# Side-chain replacements in a minibinder against diamine N-acetyltransferase

The target is a diamine N-acetyltransferase from Pseudomonadota: MPLAKKRSRTASSKAAAAAPAGKAAAARGQRIRPVEAEDLDQVIAIDTEITGIEKVDYWYELFHRYGLRSNQQRLFLVAEDEGVLQGYIIGEVRDWEFGSPPCGWVFGINVRPETREGGIGSKLLDAICVGFKRAGVTKVRTMLARDNGLIMSFFRSQGMMAAPFIALERDLD

The starting binder has 78 residues: GAELARLLDQYEGNPGMPAADKRAMLEEMFEELREFEREVRQAIQNGDDPADNERQIQEFFRLFRRLFKSNREFFASQ

This is the structural model for those sequences.
Amino acid sequence: MPLAKKRSRTASSKAAAAAPAGKAAAARGQRIRPVEAEDLDQVIAIDTEITGIEKVDYWYELFHRYGLRSNQQRLFLVAEDEGVLQGYIIGEVRDWEFGSPPCGWVFGINVRPETREGGIGSKLLDAICVGFKRAGVTKVRTMLARDNGLIMSFFRSQGMMAAPFIALERDLD
Amino acid sequence: GAELARLLDQYEGNPGMPAADKRAMLEEMFEELREFEREVRQAIQNGDDPADNERQIQEFFRLFRRLFKSNREFFASQ
């Protein structure tokens, strides 16, 4: 899958605190839901702030494939607080790749730097895992840059451990 | 999606429109986009006509790009 090789992951332990709006604050002040077209400006802004690169056409293609054509196998979720996106997560079910049983594959997760301390990353991961369980898989996997200690710490805090696979690459001439 | 297309044609054809009117039209166009998005999602879920679904998706994306461009230009000019 070509999209699986374009993963850009950032998780932050320094998210700005979420501002819950009183009682039952999780339900009123923050909501996890499927992405909608109107979210794309903010998704692109979050990604650009973190990566330094504005990738508009890339995000339109991801929205087309994972937003409009979402299903039990393809999930693109956002976390929002009264119309302001706090973060997003993207994943899909992968079937029998390399002899591995089906799994949920997370290939994108970002949280706004200002809100990273509010637990938004864990809420996003939990929500996409609910979707993966509904699709009938029992494992979630991801890949990260070897030197990205912040996202490694995040995933380890969520119970993720080294999988029995290694990543290999070579240049194409 | 015909109403969104009509509003986009009107907006693009009237560049001298006062800013308040431009903003009101952009808001109306986003309402039409949300409705079109819901219709496209429903058609995909129904699955009865894949070729027609693909045509609707392409039309949705084409109108979305026009609206996105108009919205960015409006706020860049403020």
């Amino acid at each position: 899958m070509p999209l699986a090789k374009k993963r850009s992951r950032t998780a932050s332990s320094k998210a700005a605190a979420a501002a819950p709006a009183g009682k039952a604050a999780a339900a009123r002040g923050q909501r996890i839901r499927p992405v909608e077209a109107e979210d794309l400006d903010q998704v692109i802004a979050i990604d650009t702030e973190i990566t330094g690169i504005e990738k508009v056409d890339y995000w339109y293609e991801l929205f087309h494939r994972y937003g409009l054509r979402s299903n039990q196998q393809r999930l693109f979720l956002v976390a929002e607080d009264e119309g302001v996106l706090q973060g997003y997560i993207i994943g899909e079910v992968r079937d029998w790749e390399f002899g591995s049983p089906p799994c949920g594959w997370v290939f994108g997760i970002n949280v706004r730097p200002e809100t990273r301390e509010g637990g938004i990353g864990s809420k996003l991961l939990d929500a996409i895992c609910v979707g993966f369980k509904r699709a009938g898989v029992t494992k979630v996997r991801t890949m990260l840059a070897r030197d990205n200690g912040l996202i490694m710490s995040f995933f380890r805090s969520q119970g993720m451990m080294a999988a029995p696979f290694i990543a290999l690459e070579r240049d194409l001439d | 999606g015909a109403e969104l297309a009509r509003l986009l044609d009107q907006y693009e054809g009237n560049p001298g429109m006062p800013a308040a009117d431009k903003r009101a039209m952009l808001e109306e166009m986003f309402e039409e986009l949300r409705e079109f998005e819901r219709e496209v999602r429903q058609a995909i879920q129904n699955g009865d006509d894949p070729a027609d679904n693909e045509r609707q998706i392409q039309e949705f994306f084409r109108l979305f790009r026009r609206l996105f461009k108009s919205n960015r230009e409006f706020f860049a000019s403020q």

The site centres on target residues Val35 to Asp41 and a helix carrying Tyr60, Phe63, His64, Leu68 and Arg69. The binder's second helix meets the acidic stretch around target Glu38 with mostly charged side chains, while its third lays an isoleucine and several phenylalanines across target Ala37, Tyr60 and Leu68. All structures and changes in binding here are computed, not measured.

## Round 1: R41Q

Here we examine R41Q, which diminishes predicted binding. Binder Arg41, on helix 2, hydrogen-bonds to the backbone of target Val35 and Gly67. The variant cannot be placed reliably on the target, but glutamine is probably too short to bridge those residues.

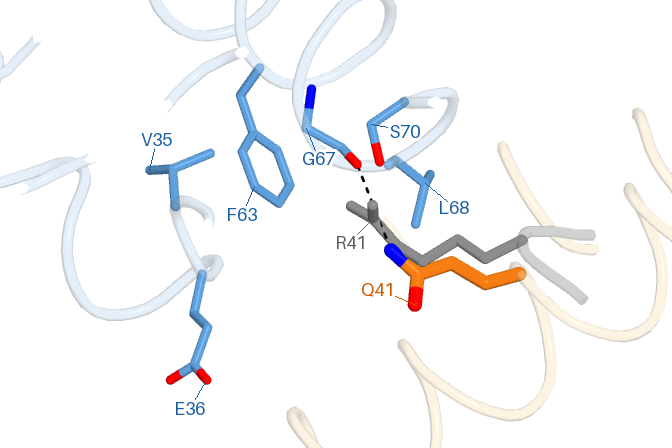
R41Q near target Val35, Gly67 and Leu68, with the old side chain gray, the new one orange and target residues blue. The close-ups each come from a single predicted structure, whose polar contacts are dashed; only those that persist from model to model count as bonds in the text.

## Round 2: I57M/F60N/R72K

I57M/F60N/R72K appears highly detrimental to predicted binding. On binder helix 3, Ile57 rests against target His64, Leu68 and Arg69, Phe60 covers target Ala37 and Leu68, and Arg72 pairs with target Glu54. The new contacts are uncertain. A polar asparagine on a nonpolar patch is a plausible cost, though the three effects cannot be separated.

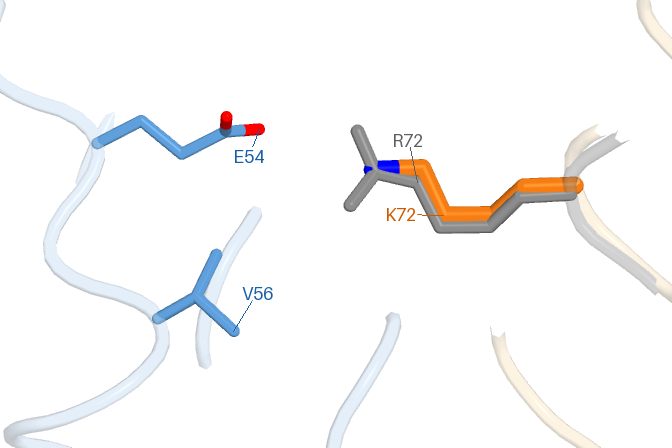
R72K, overlaid on the earlier complex, beside target Glu54 and Val56.

## Round 3: R41A

Bottom line on R41A: much poorer predicted binding. No dependable model of the complex emerges, but alanine cannot make the side-chain hydrogen bonds to target Val35 and Gly67. Together with the glutamine result, this suggests that arginine's reach and hydrogen-bond donors matter.

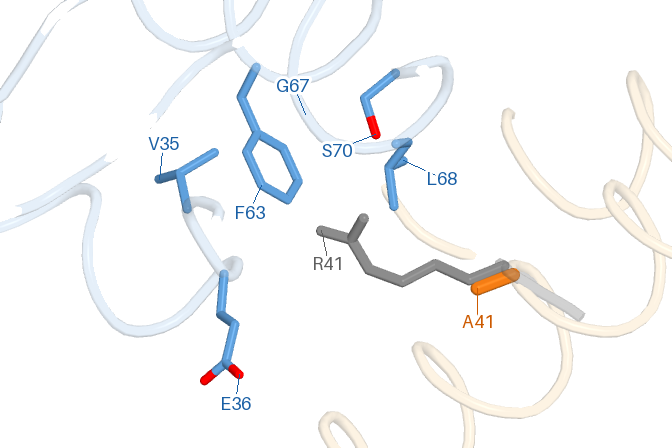
R41A, superimposed on the earlier complex, near target Val35, Glu36 and Gly67.

## Round 4: E37D/I44A/N71A

With E37D/I44A/N71A, modelled binding is greatly diminished. Binder Glu37 lies against target Glu36 and Ala37, hydrogen-bonding to the latter's backbone, while binder Ile44 and Asn71 only graze target Leu68 and Asp41, respectively. The shorter aspartate may miss that bond, but the variant's placement is unresolved and either alanine could contribute.

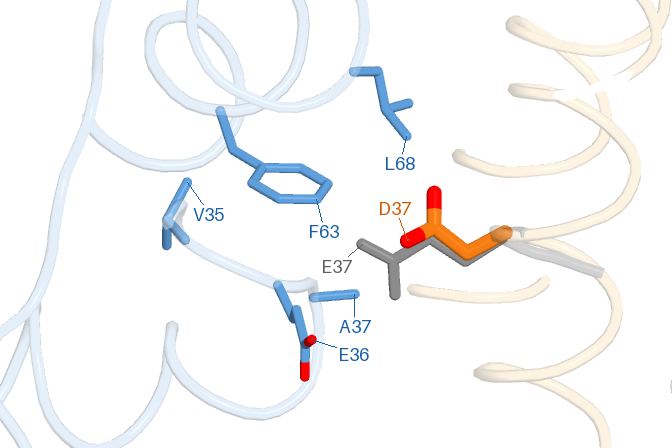
E37D, overlaid on the earlier complex, beside target Val35, Glu36 and Ala37.

## Round 5: E54Y

E54Y appears detrimental to computed binding. Binder Glu54, on helix 3, forms a salt bridge with target Arg69. Where the tyrosine would sit is unclear, but losing the charge pair is the likely cost.

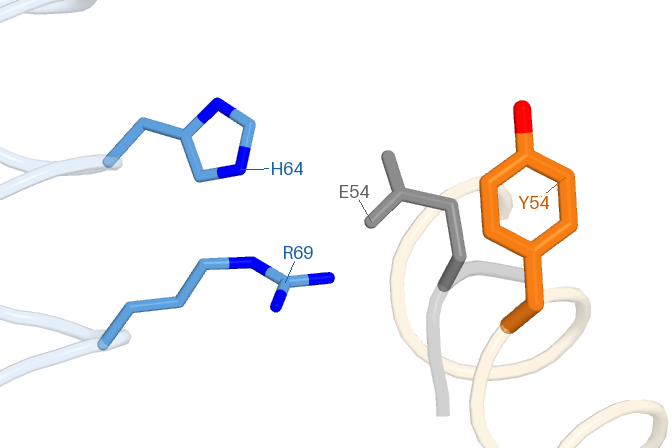
E54Y with target His64 and Arg69.

## Round 6: F68Y

The verdict on F68Y: poorer predicted binding. Binder Phe68, on helix 3, sits against target Asp41 and Tyr60. There may be no room for an added hydroxyl, although there is no trustworthy structure to check. The starting design remains the running best.

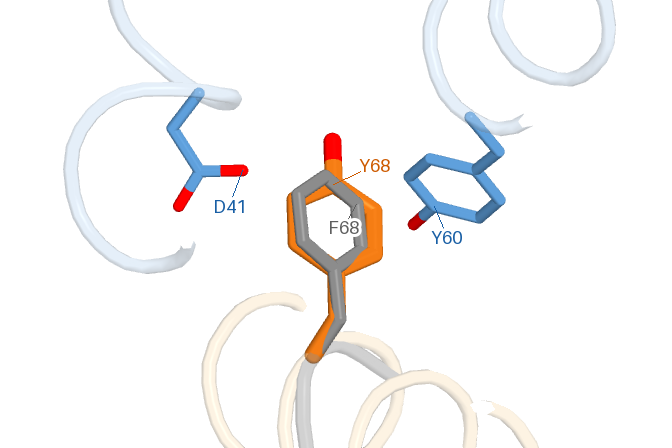
F68Y, superimposed on the earlier complex, with target Asp41 and Tyr60.

## Round 7: F30Y/F68A

Here we examine F30Y/F68A, which enhances predicted binding. Binder Tyr30 keeps the phenylalanine's contact with target Glu38, whereas Ala68 only brushes target Asp41 and Tyr60. Elsewhere, binder Ile44 settles against target Leu68 and binder Phe61 reaches target Phe63, while binder Ile57 leaves target Arg69 and binder Arg72 loses its bridge to target Glu54.

Less bulk at position 68 may let the helices seat differently, which would fit round 6, but Tyr30 could also be responsible. Both replacements are carried forward.

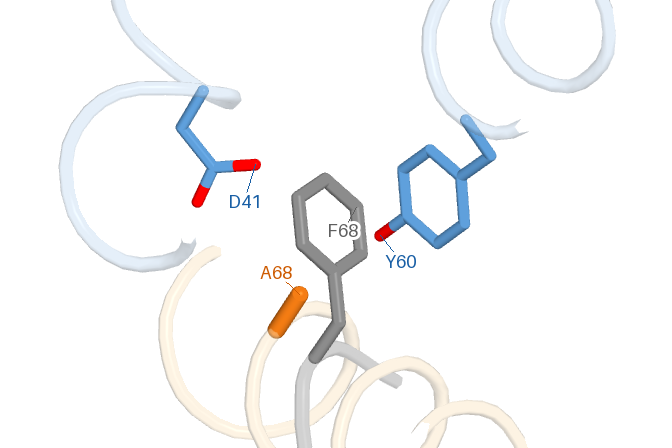
F68A with target Asp41 and Tyr60.

## Round 8: F75L

F75L appears beneficial to modelled binding. Neither side chain, near the end of binder helix 3, holds a persistent contact with the target at this stage, so the contacts do not explain the gain. Leu75 joins the running best.

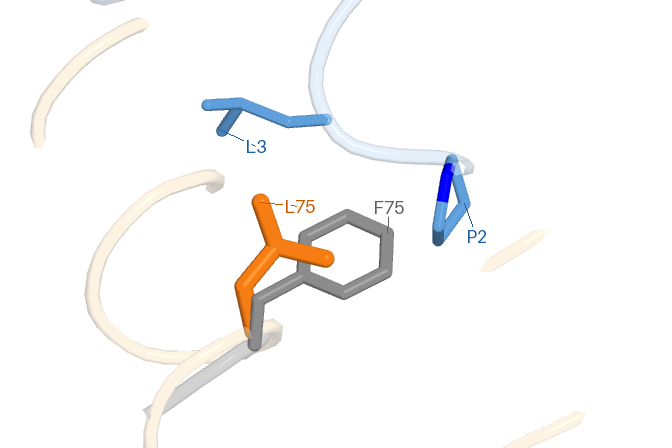
F75L near target Pro2 and Leu3, with the old binder overlaid on the new complex.

## Round 9: L26D/F64Y

Bottom line on L26D/F64Y: far poorer computed binding. Binder Phe64 sits among target Ala37, Leu40, Tyr60 and Phe63, while binder Leu26 has no lasting target contact. The variant's geometry is uncertain. Tyrosine might crowd that patch, or aspartate, a poor helix former, might destabilize helix 2.

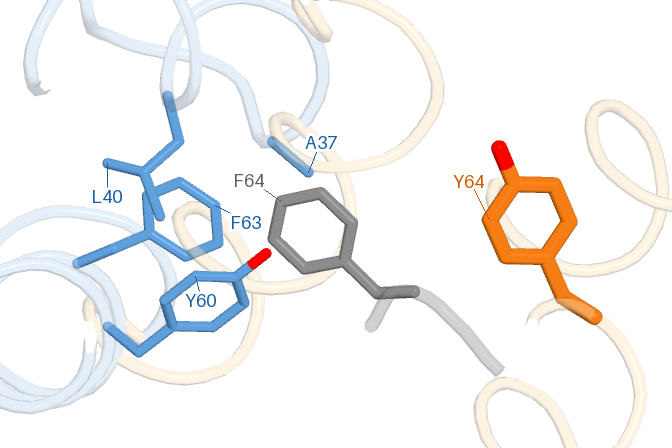
F64Y, overlaid on the earlier complex, among target Ala37, Leu40, Tyr60 and Phe63.

## Round 10: E54V/F64N

With E54V/F64N, predicted binding is sharply diminished. Valine cannot keep the salt bridge to target Arg69, and asparagine brings an amide to the largely nonpolar surroundings of binder position 64. No reliable arrangement is found. Round 5 makes the lost charge a suspect, without showing its share.

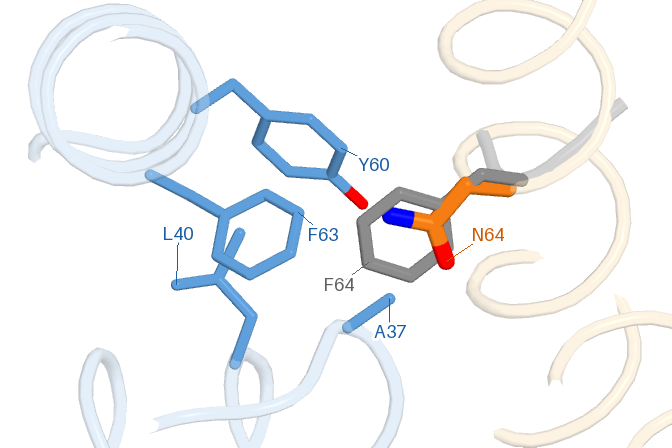
F64N, superimposed on the earlier complex, among target Ala37, Leu40, Tyr60 and Phe63.

## Round 11: N71E

N71E appears strongly detrimental to predicted binding. Binder Asn71, on helix 3, makes only glancing contact with target Asp41. Glutamate puts a second negative charge close to that carboxylate, and the binder shifts on the target, presumably through repulsion.

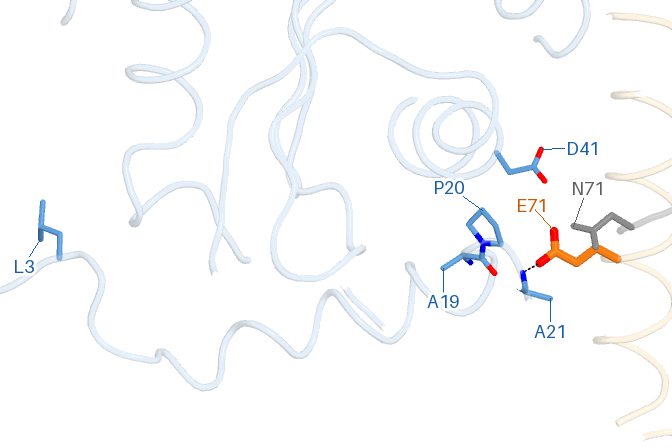
N71E with target Ala19, Pro20, Ala21 and Asp41.

## Round 12: F64A

The verdict on F64A: improved binding in the model. The binder gives up the ring's contacts with target Ala37, Leu40, Tyr60 and Phe63, leaving a methyl group that just reaches Tyr60. Binder Leu33, Ile44 and Ala68 now meet target Glu38, Arg69 and Asp41, respectively, although binder Glu37 loses its packing against target Ala37.

My reading is that the ring, despite its contacts, keeps other parts of the interface apart. Ala64 is carried forward.

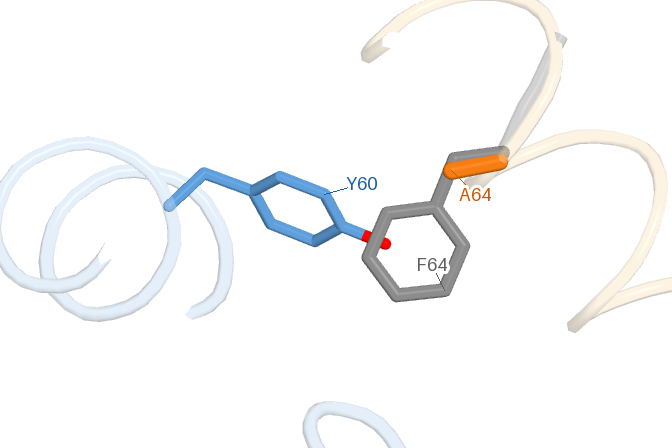
F64A beside target Tyr60, with the old binder overlaid on the new complex.

## Round 13: R23A/P50E/F60L

Here we examine R23A/P50E/F60L, which enhances computed binding. Binder position 23 stays peripheral, near target Gly22. Where Pro50 has no regular partner, Glu50 forms a salt bridge with target Arg69, and Leu60 trades the phenylalanine's contact with target Ala37 for one with Leu68.

Binder Arg34 and Glu37 gain packing against target Glu38 and Ala37, respectively, and binder Asn71 hydrogen-bonds to the backbone of target Ala19, while binder Val40 leaves target Leu68. The new charge pair is an attractive explanation, but it is not tested alone. All three replacements enter the running best.

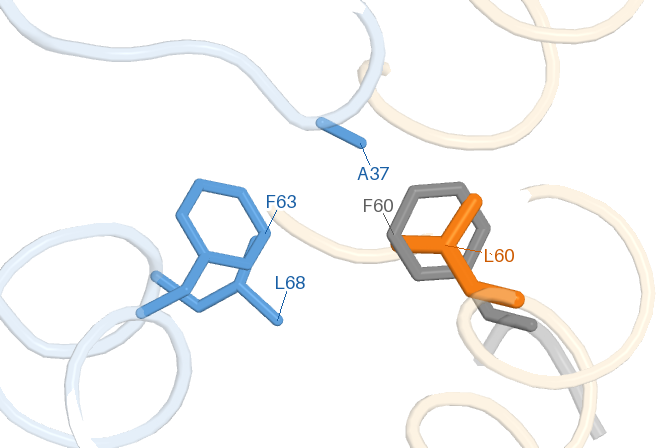
F60L with target Ala37, Phe63 and Leu68.

## Round 14: A64D

A64D appears largely inconsequential for predicted binding. Unlike alanine, the aspartate fits against target Ala37 and Tyr60 and hydrogen-bonds to the tyrosine. The cost of stripping water from a carboxylate may cancel that gain. Polarity is evidently tolerated here, but the running best keeps Ala64.

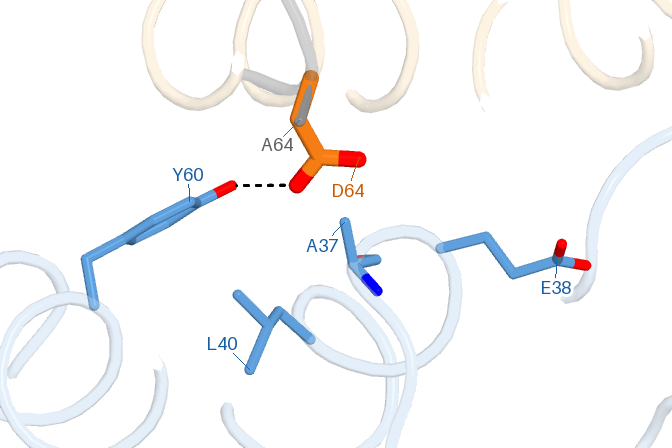
A64D with target Ala37, Glu38, Leu40 and Tyr60.

## Round 15: E27I

Bottom line on E27I: modelled binding essentially unaffected. Either side chain, on binder helix 2, lies against target Gly22, so the charge seems dispensable. Binder Asn71 and Leu75 lose packing against target Ala21 and Ala17, respectively, at no evident cost. Glu27 stays.

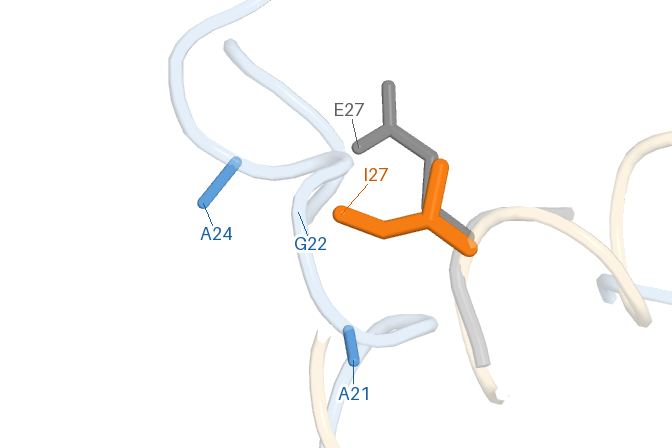
E27I with target Ala21, Gly22 and Ala24.

## Round 16: E54T/N71I

With E54T/N71I, predicted binding is greatly diminished. In the running best, Glu54 hydrogen-bonds to target His64 and pairs with Arg69, while binder Asn71 lies against target Pro20 and Ala21 and bonds to the backbone of Ala19 and Ala21. The variant cannot be positioned with confidence, but threonine lacks the charge and isoleucine lacks the amide, and either loss could matter.

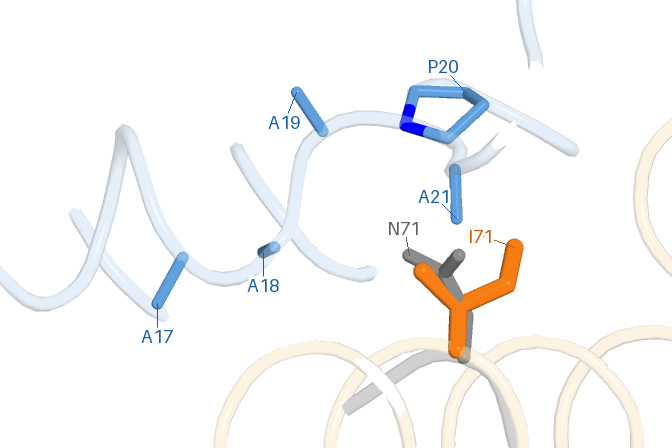
N71I, overlaid on the earlier complex, beside target Ala17 to Ala21.

## The best design: R23A/F30Y/P50E/F60L/F64A/F68A/F75L

The best design overall comes from round 13: GAELARLLDQYEGNPGMPAADKAAMLEEMYEELREFEREVRQAIQNGDDEADNERQIQELFRLARRLAKSNREFLASQ

It is predicted to bind far better than the start, and its interface is modelled with confidence.

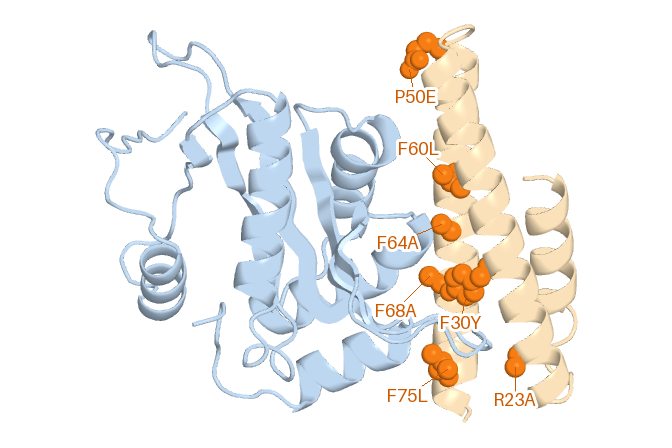
The whole final complex, with the target pale blue, the binder pale orange and side chains that differ from the start as orange spheres.

## What this target wants from a binder

The predictions favor polar anchors around a hydrophobic centre of modest bulk. On binder helix 2, keep the long side chains of Arg41 and probably Glu37 for bonding to the target backbone, with Tyr30, Leu33 and Arg34 around target Glu38. On helix 3, the favored design sets Glu54 and Glu50 against target Arg69, a neutral Asn71 against the target's Ala19 to Ala21 loop, and Arg65 and Arg72 against target Asp57 and Asp41, respectively.

In the centre, nonpolar binder Ile57, Leu60 and Phe61 together cover target Tyr60, Phe63, His64 and Leu68. The models prefer a small residue at binder position 64 and probably 68, and leucine over phenylalanine at 75. They argue against aromatic bulk at 64 and 68, shortening Arg41, removing the charge of binder Glu54, or placing an acid at 71 beside target Asp41.